# Nanobody substitutions against a DUF4177 domain-containing protein

The target is a DUF4177 domain-containing protein from a Flavobacteriales bacterium.

Target sequence: MGLGLGAITLLALRPSPQAATYQWKQFSTIESVVPAGLGRSRVITSGPDGQAIEKEMKNFYSIAGINFTNVALNDRTIVETITAYTADGWELFTVTTGVNSPAEDKGGTGIFITRYLFRKAV

Starting nanobody, numbered sequentially rather than by an antibody scheme: QVQLQESGGGLVQSGGSLRLSCAASRNDITFLEMGWYRQAPGNQRELVASIWGDGSTSYVDSVKGRFTISRDIAENTVYLQMNSLNPEDTAVYYCKGLLWENDRLRSYWGKGTQVTVSS

All structures and binding outcomes here are computed predictions, not measurements.

## Trial 1: Phe31Met

Binder Phe31, in CDR1, only grazes target Ile53. Methionine is predicted to be strongly deleterious, and the starting design remains the running best. No reliable complex emerges. So marginal a contact does not explain the result; the ring may instead support the loop's shape.

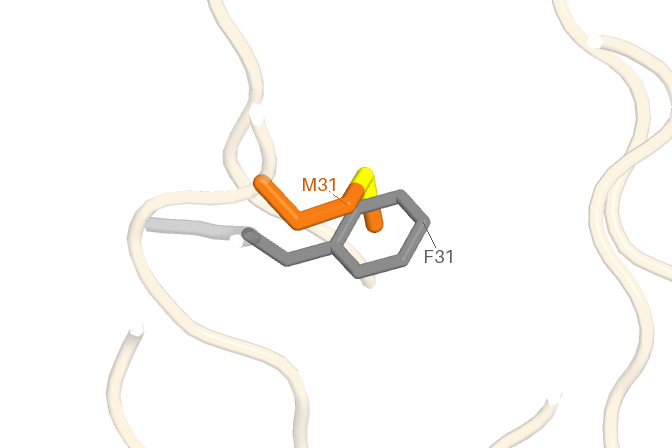
Phe31Met has no target residue near enough to draw; close-ups show old side chains in gray, new ones in orange and target residues in blue. The close-ups each come from a single predicted structure, whose polar contacts are dashed; the text goes by what most predictions agree on, which may be fewer bonds.

## Trial 2: Asp54Gly

In CDR2, Asp54 forms a salt bridge with target Lys25 and lies against target Ser46, backbone hydrogen-bonded to backbone. The variant ranks far worse. Its placement is uncertain, plausibly because glycine removes the charge pair and loosens the loop.

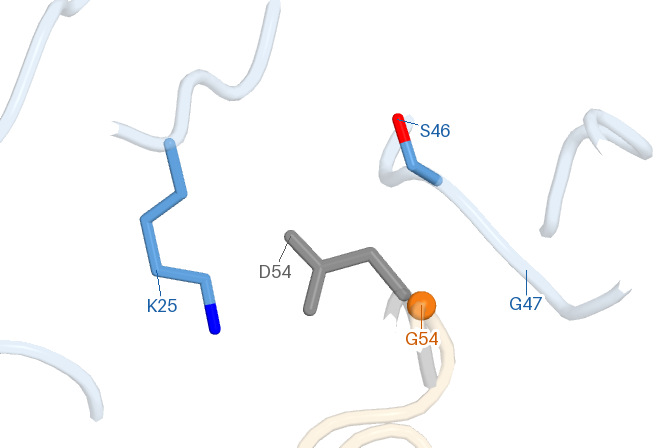
Asp54Gly, overlaid on the earlier pose, with target Lys25, Ser46 and Gly47.

## Trial 3: Leu105Lys

CDR3's Leu105 rests against target Glu80 and hydrogen-bonds to it through the backbone. Lysine is expected to reduce affinity sharply. The model finds no convincing arrangement despite the opposite charges, suggesting that nonpolar packing matters more here.

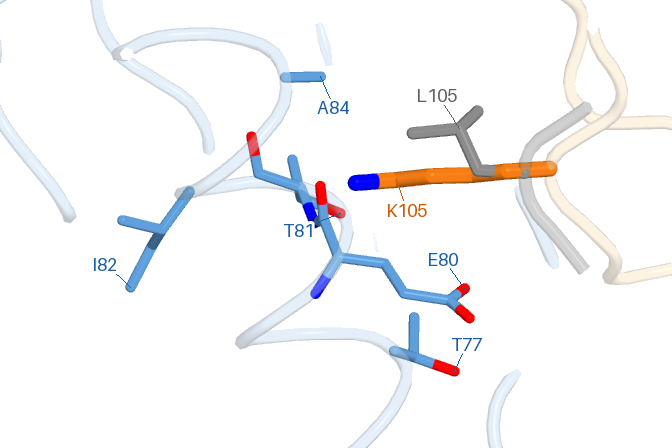
Leu105Lys, overlaid on the earlier pose, near target Glu80, Thr81 and Ala84.

## Trial 4: Ser58Asn

Ser58, in CDR2, hydrogen-bonds to target Lys120 and the backbone of target Asp88. The predicted effect is strongly negative. The complex is poorly defined; asparagine can also form hydrogen bonds, but its longer side chain may not fit.

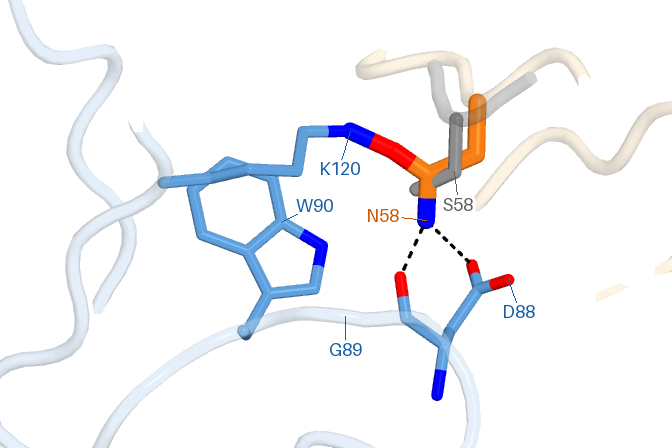
Ser58Asn beside target Asp88, Trp90 and Lys120.

## Trial 5: Gly53Leu + Arg104Thr

Gly53 in CDR2 brushes target Ser46, Gly47 and Pro48. Arg104 in CDR3 salt-bridges target Glu80 and lies against both it and the like-charged target Arg76. This pair is much less likely to bind, by the model. It yields no dependable pose, and either crowding at 53 or the lost charge at 104 could be responsible.

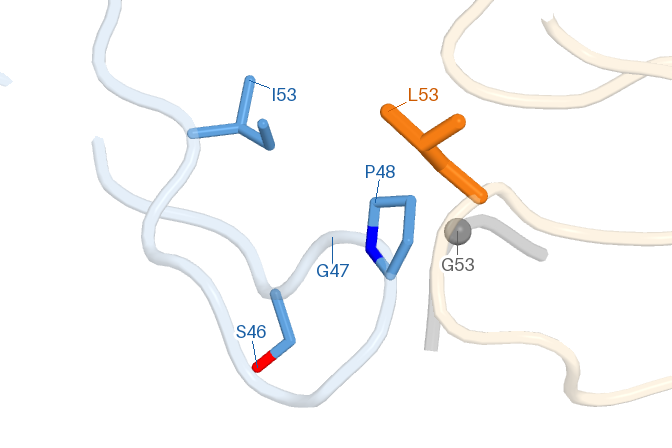
Gly53Leu among target Ser46, Gly47, Pro48 and Ile53.

## Trial 6: Ser56Asp + Arg104Trp

CDR2's Ser56 hydrogen-bonds to target Lys25 and contacts target Trp90, while Arg104 pairs with target Glu80. Together the substitutions rank far worse. Docking is unresolved. Tryptophan cannot keep the salt bridge, and aspartate adds negative charge near binder Asp54, but their effects cannot be separated.

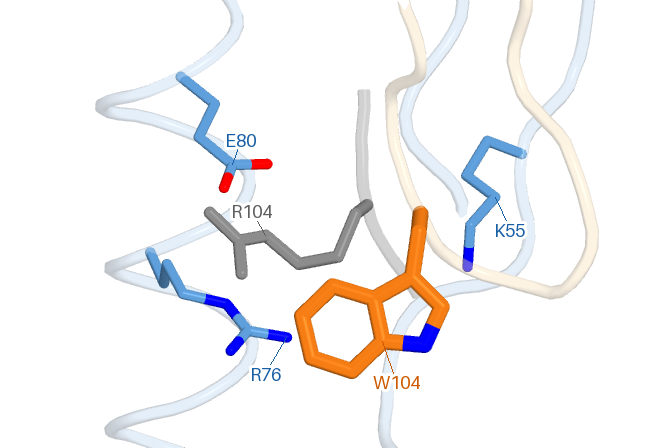
Arg104Trp, overlaid on the earlier pose, with target Lys55, Arg76 and Glu80.

## Trial 7: Ser58Pro

The starting design's Ser58 hydrogen-bonds to target Lys120 and the Asp88 backbone. Proline is predicted to be beneficial, and this variant becomes the running best.

Pro58 packs against target Trp90 and Lys120. Binder Trp52 trades target Ala84 for Trp90, and binder Tyr37 gains hydrogen bonds to target Asp88 and the Ala87 backbone. Binder Asp103 loses its links to target Lys55 and Arg76. Serine's hydrogen bonds thus appear dispensable when a compact ring supplies packing, which asparagine presumably cannot.

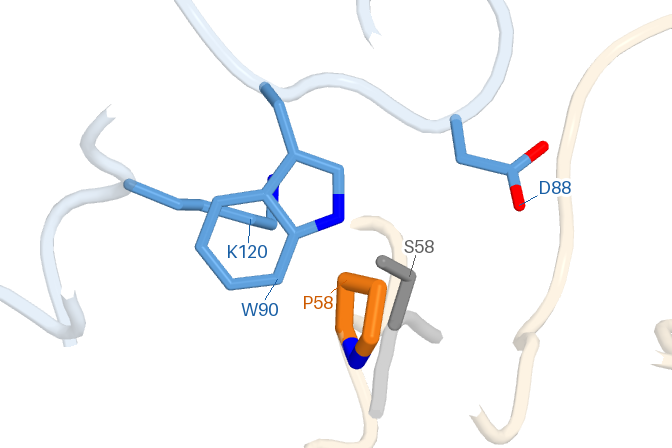
Ser58Pro with target Asp88, Trp90 and Lys120.

## Trial 8: Asn102Pro

In the running best, CDR3's Asn102 makes only glancing contact with target Lys55. The substitution is expected to enhance affinity and is carried forward with Pro58.

Pro102 sits against target Lys55, and binder Trp100 gains packing with target Ile44 and Ile53 and a hydrogen bond to target Thr81. Some contacts disappear, including binder Lys96's salt bridge to target Asp88. Proline may stiffen CDR3 in a shape that seats the tryptophan better.

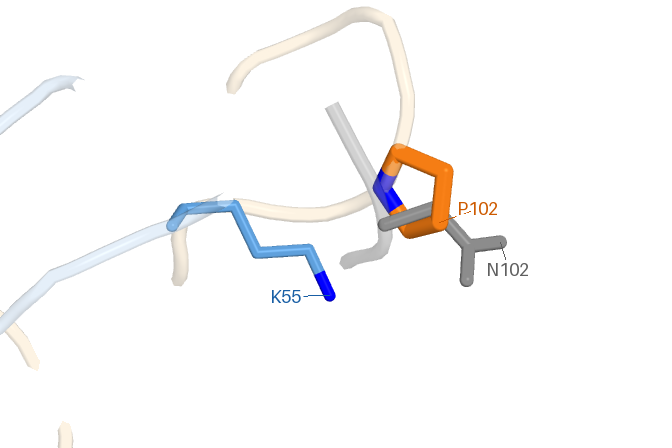
Asn102Pro beside target Lys55, with the old binder overlaid on the new pose.

## Trial 9: Ser50Gly + Asp54Pro

Within CDR2, Ser50 hydrogen-bonds to target Asp88 and Asp54 salt-bridges target Lys25. The predicted effect is large and negative. No trustworthy complex forms in the model. Neither replacement can keep those side-chain interactions; trial 2 suggests that losing Asp54 could suffice, though Ser50Gly may contribute.

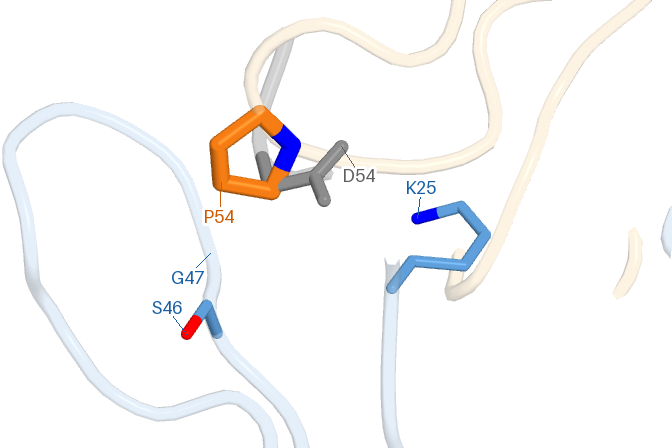
Asp54Pro, overlaid on the earlier pose, with target Lys25, Ser46 and Gly47.

## Trial 10: Gly53Arg

Gly53 lightly contacts target Ser46, Gly47, Pro48 and Ile53. With arginine, the binder is far less likely to bind, by the model. Its position becomes uncertain, perhaps because the loop needs glycine's small size or backbone freedom this close to the target strand.

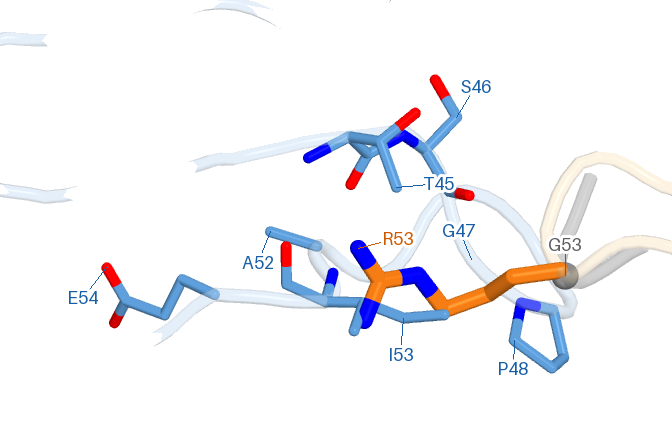
Gly53Arg, overlaid on the earlier pose, near target Ser46, Gly47, Pro48 and Ile53.

## Trial 11: Thr30Ala + Trp52Phe

Thr30 in CDR1 leans on target Pro48 and Ile53. Trp52 in CDR2 lies against target Lys25, Tyr85, Asp88 and Trp90, and hydrogen-bonds to Asp88. The combination is predicted to be highly deleterious. It has no well-defined binding mode. Both side chains shrink and phenylalanine lacks the indole's hydrogen-bond donor, so either change may matter.

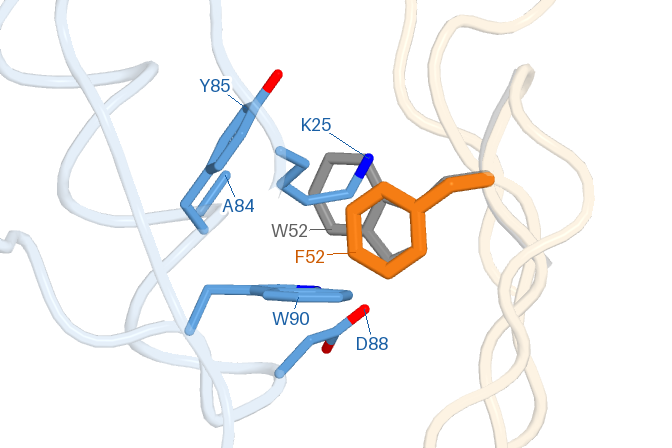
Trp52Phe, overlaid on the earlier pose, among target Lys25, Tyr85, Asp88 and Trp90.

## Trial 12: Leu105Ser

Leu105 still contacts target Glu80 through packing and a backbone hydrogen bond. Serine ranks much worse, and the model cannot place the variant reliably. Since lysine also fares poorly, the position probably needs hydrophobic bulk beside this target helix.

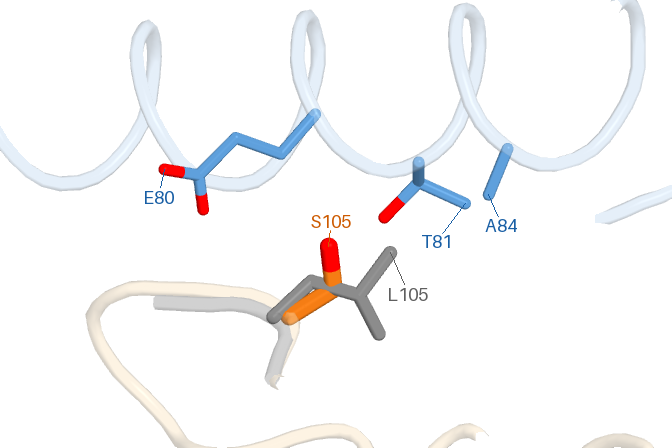
Leu105Ser, overlaid on the earlier pose, with target Glu80, Thr81 and Ala84.

## Trial 13: Gly53Leu + Arg104Lys

Gly53 skims target Ser46 to Pro48 and Ile53. Arg104, near target Arg76, salt-bridges target Glu80 and makes a backbone hydrogen bond to target Thr77. The pair is expected to reduce affinity greatly.

Leu53 packs against target Pro48 and Ile53, but binder Ile73 and Thr30 lose their respective contacts with those residues, suggesting displacement. Lys104 keeps the charge but not the salt bridge, only grazing target Lys55 and Glu80. Neither substitution can be singled out.

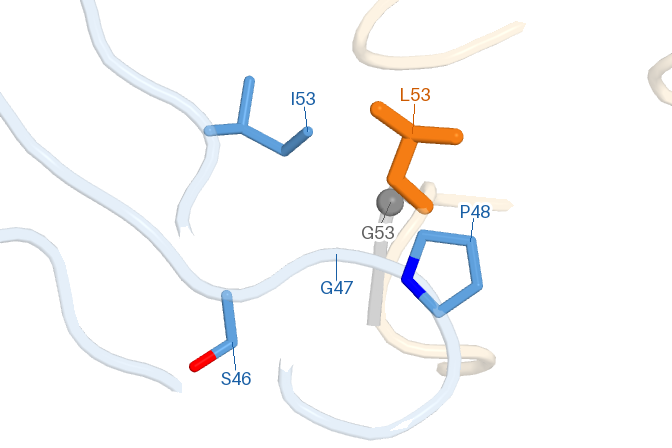
Gly53Leu with target Ser46, Gly47, Pro48 and Ile53.

## Trial 14: Pro102Met

Pro102 rests against target Lys55. The predicted effect of methionine is strongly negative. Met102 scarcely reaches that lysine, and although some contacts appear elsewhere, binder Trp100 loses target Ile44 and Ile53. Asparagine lacks the same contacts, supporting the inference that proline helps by shaping the loop.

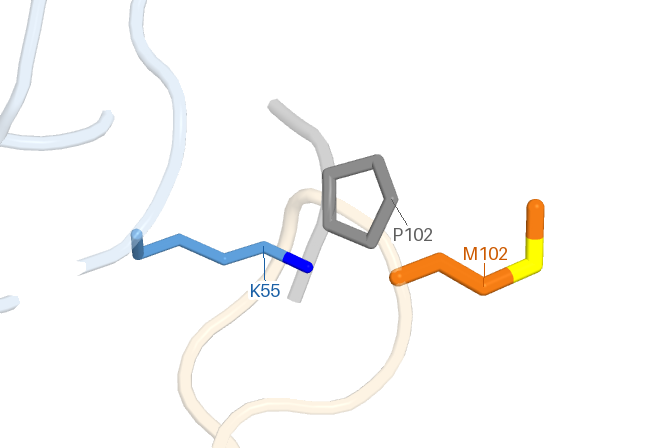
Pro102Met beside target Lys55.

## Trial 15: Thr30Phe + Trp100Ile

Thr30 contacts target Pro48 and Ile53. CDR3's Trp100 spreads across target Val43 to Thr45, Ile53 to Lys55, and Thr81, hydrogen-bonding to the last. The variant ranks far worse and lacks a credible pose. Isoleucine probably cannot cover that surface, though crowding by Phe30 may also contribute.

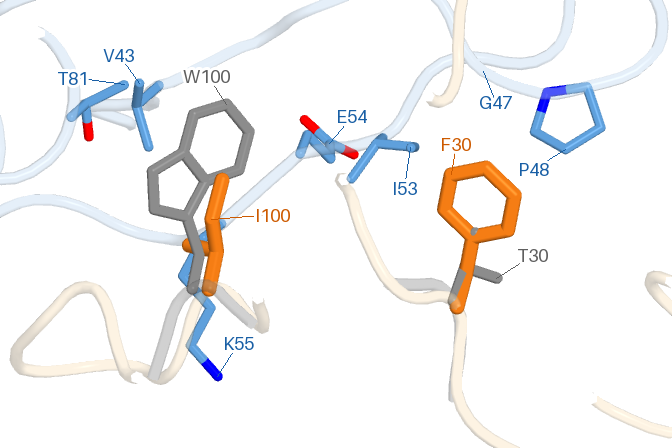
Trp100Ile + Thr30Phe, overlaid on the earlier pose, near target Val43, Pro48, Ile53, Lys55 and Thr81.

## Trial 16: Glu33Phe + Pro58Ser

CDR1's Glu33 sits close to the like-charged target Asp88, and Pro58 lies against target Lys120. This pair is more likely to bind, by the model, and becomes the running best.

Phe33 packs against target Asp88, while the restored Ser58 hydrogen-bonds to target Asp88 and Lys120. Binder Leu47 loses contact with target Asp88, and binder Ser56 with target Trp90. Relief of charge repulsion is a plausible explanation, particularly as proline outranks serine in trial 7, but neither substitution is tested alone on this background.

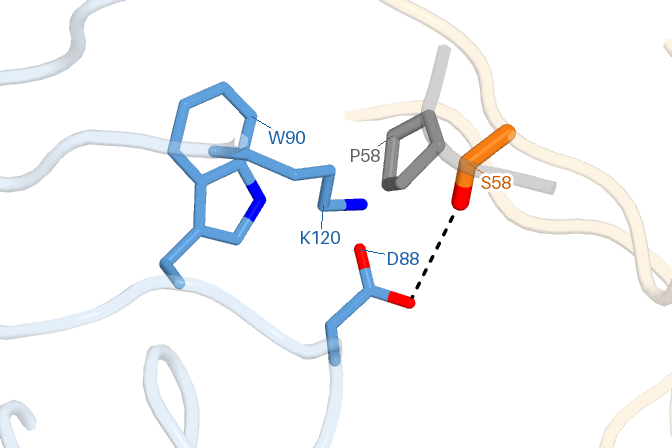
Pro58Ser with target Asp88, Trp90 and Lys120.

## The best design and what the target favors

The best design overall carries Glu33Phe + Asn102Pro. It ranks far better than the start, and its interface is predicted with confidence.

Final sequence: QVQLQESGGGLVQSGGSLRLSCAASRNDITFLFMGWYRQAPGNQRELVASIWGDGSTSYVDSVKGRFTISRDIAENTVYLQMNSLNPEDTAVYYCKGLLWEPDRLRSYWGKGTQVTVSS

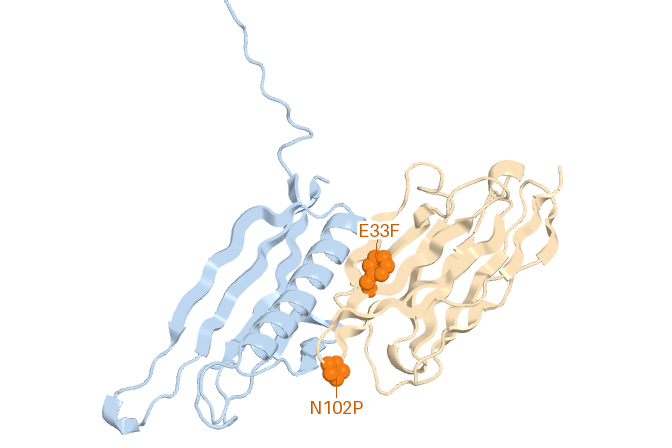
The final complex, with the target pale blue, the binder pale orange and side chains differing from the start as orange spheres.

The predictions favor an interface built around binder Trp52, against target Lys25, Tyr85, Asp88 and Trp90, and binder Trp100, against target Phe27, Val43 to Thr45, Ile53, Lys55 and Thr81. Both offer broad packing plus a hydrogen bond, although neither is replaced in isolation. Proline at binder position 102 appears to help seat Trp100.

Around these, the model prefers acidic Asp54 facing target Lys25, and Arg104 and hydrophobic Leu105 facing target Glu80, with arginine's case resting on paired substitutions. Near target Asp88, it favors hydrogen-bond donors such as Ser50, a compact serine or proline at 58, and probably an uncharged side chain at 33. Binder Phe31, Gly53 and probably Thr30 are best retained. The predictions argue against bulk at 53, asparagine at 58, polar residues at 105, and loss of the salt bridges to target Lys25 and Glu80.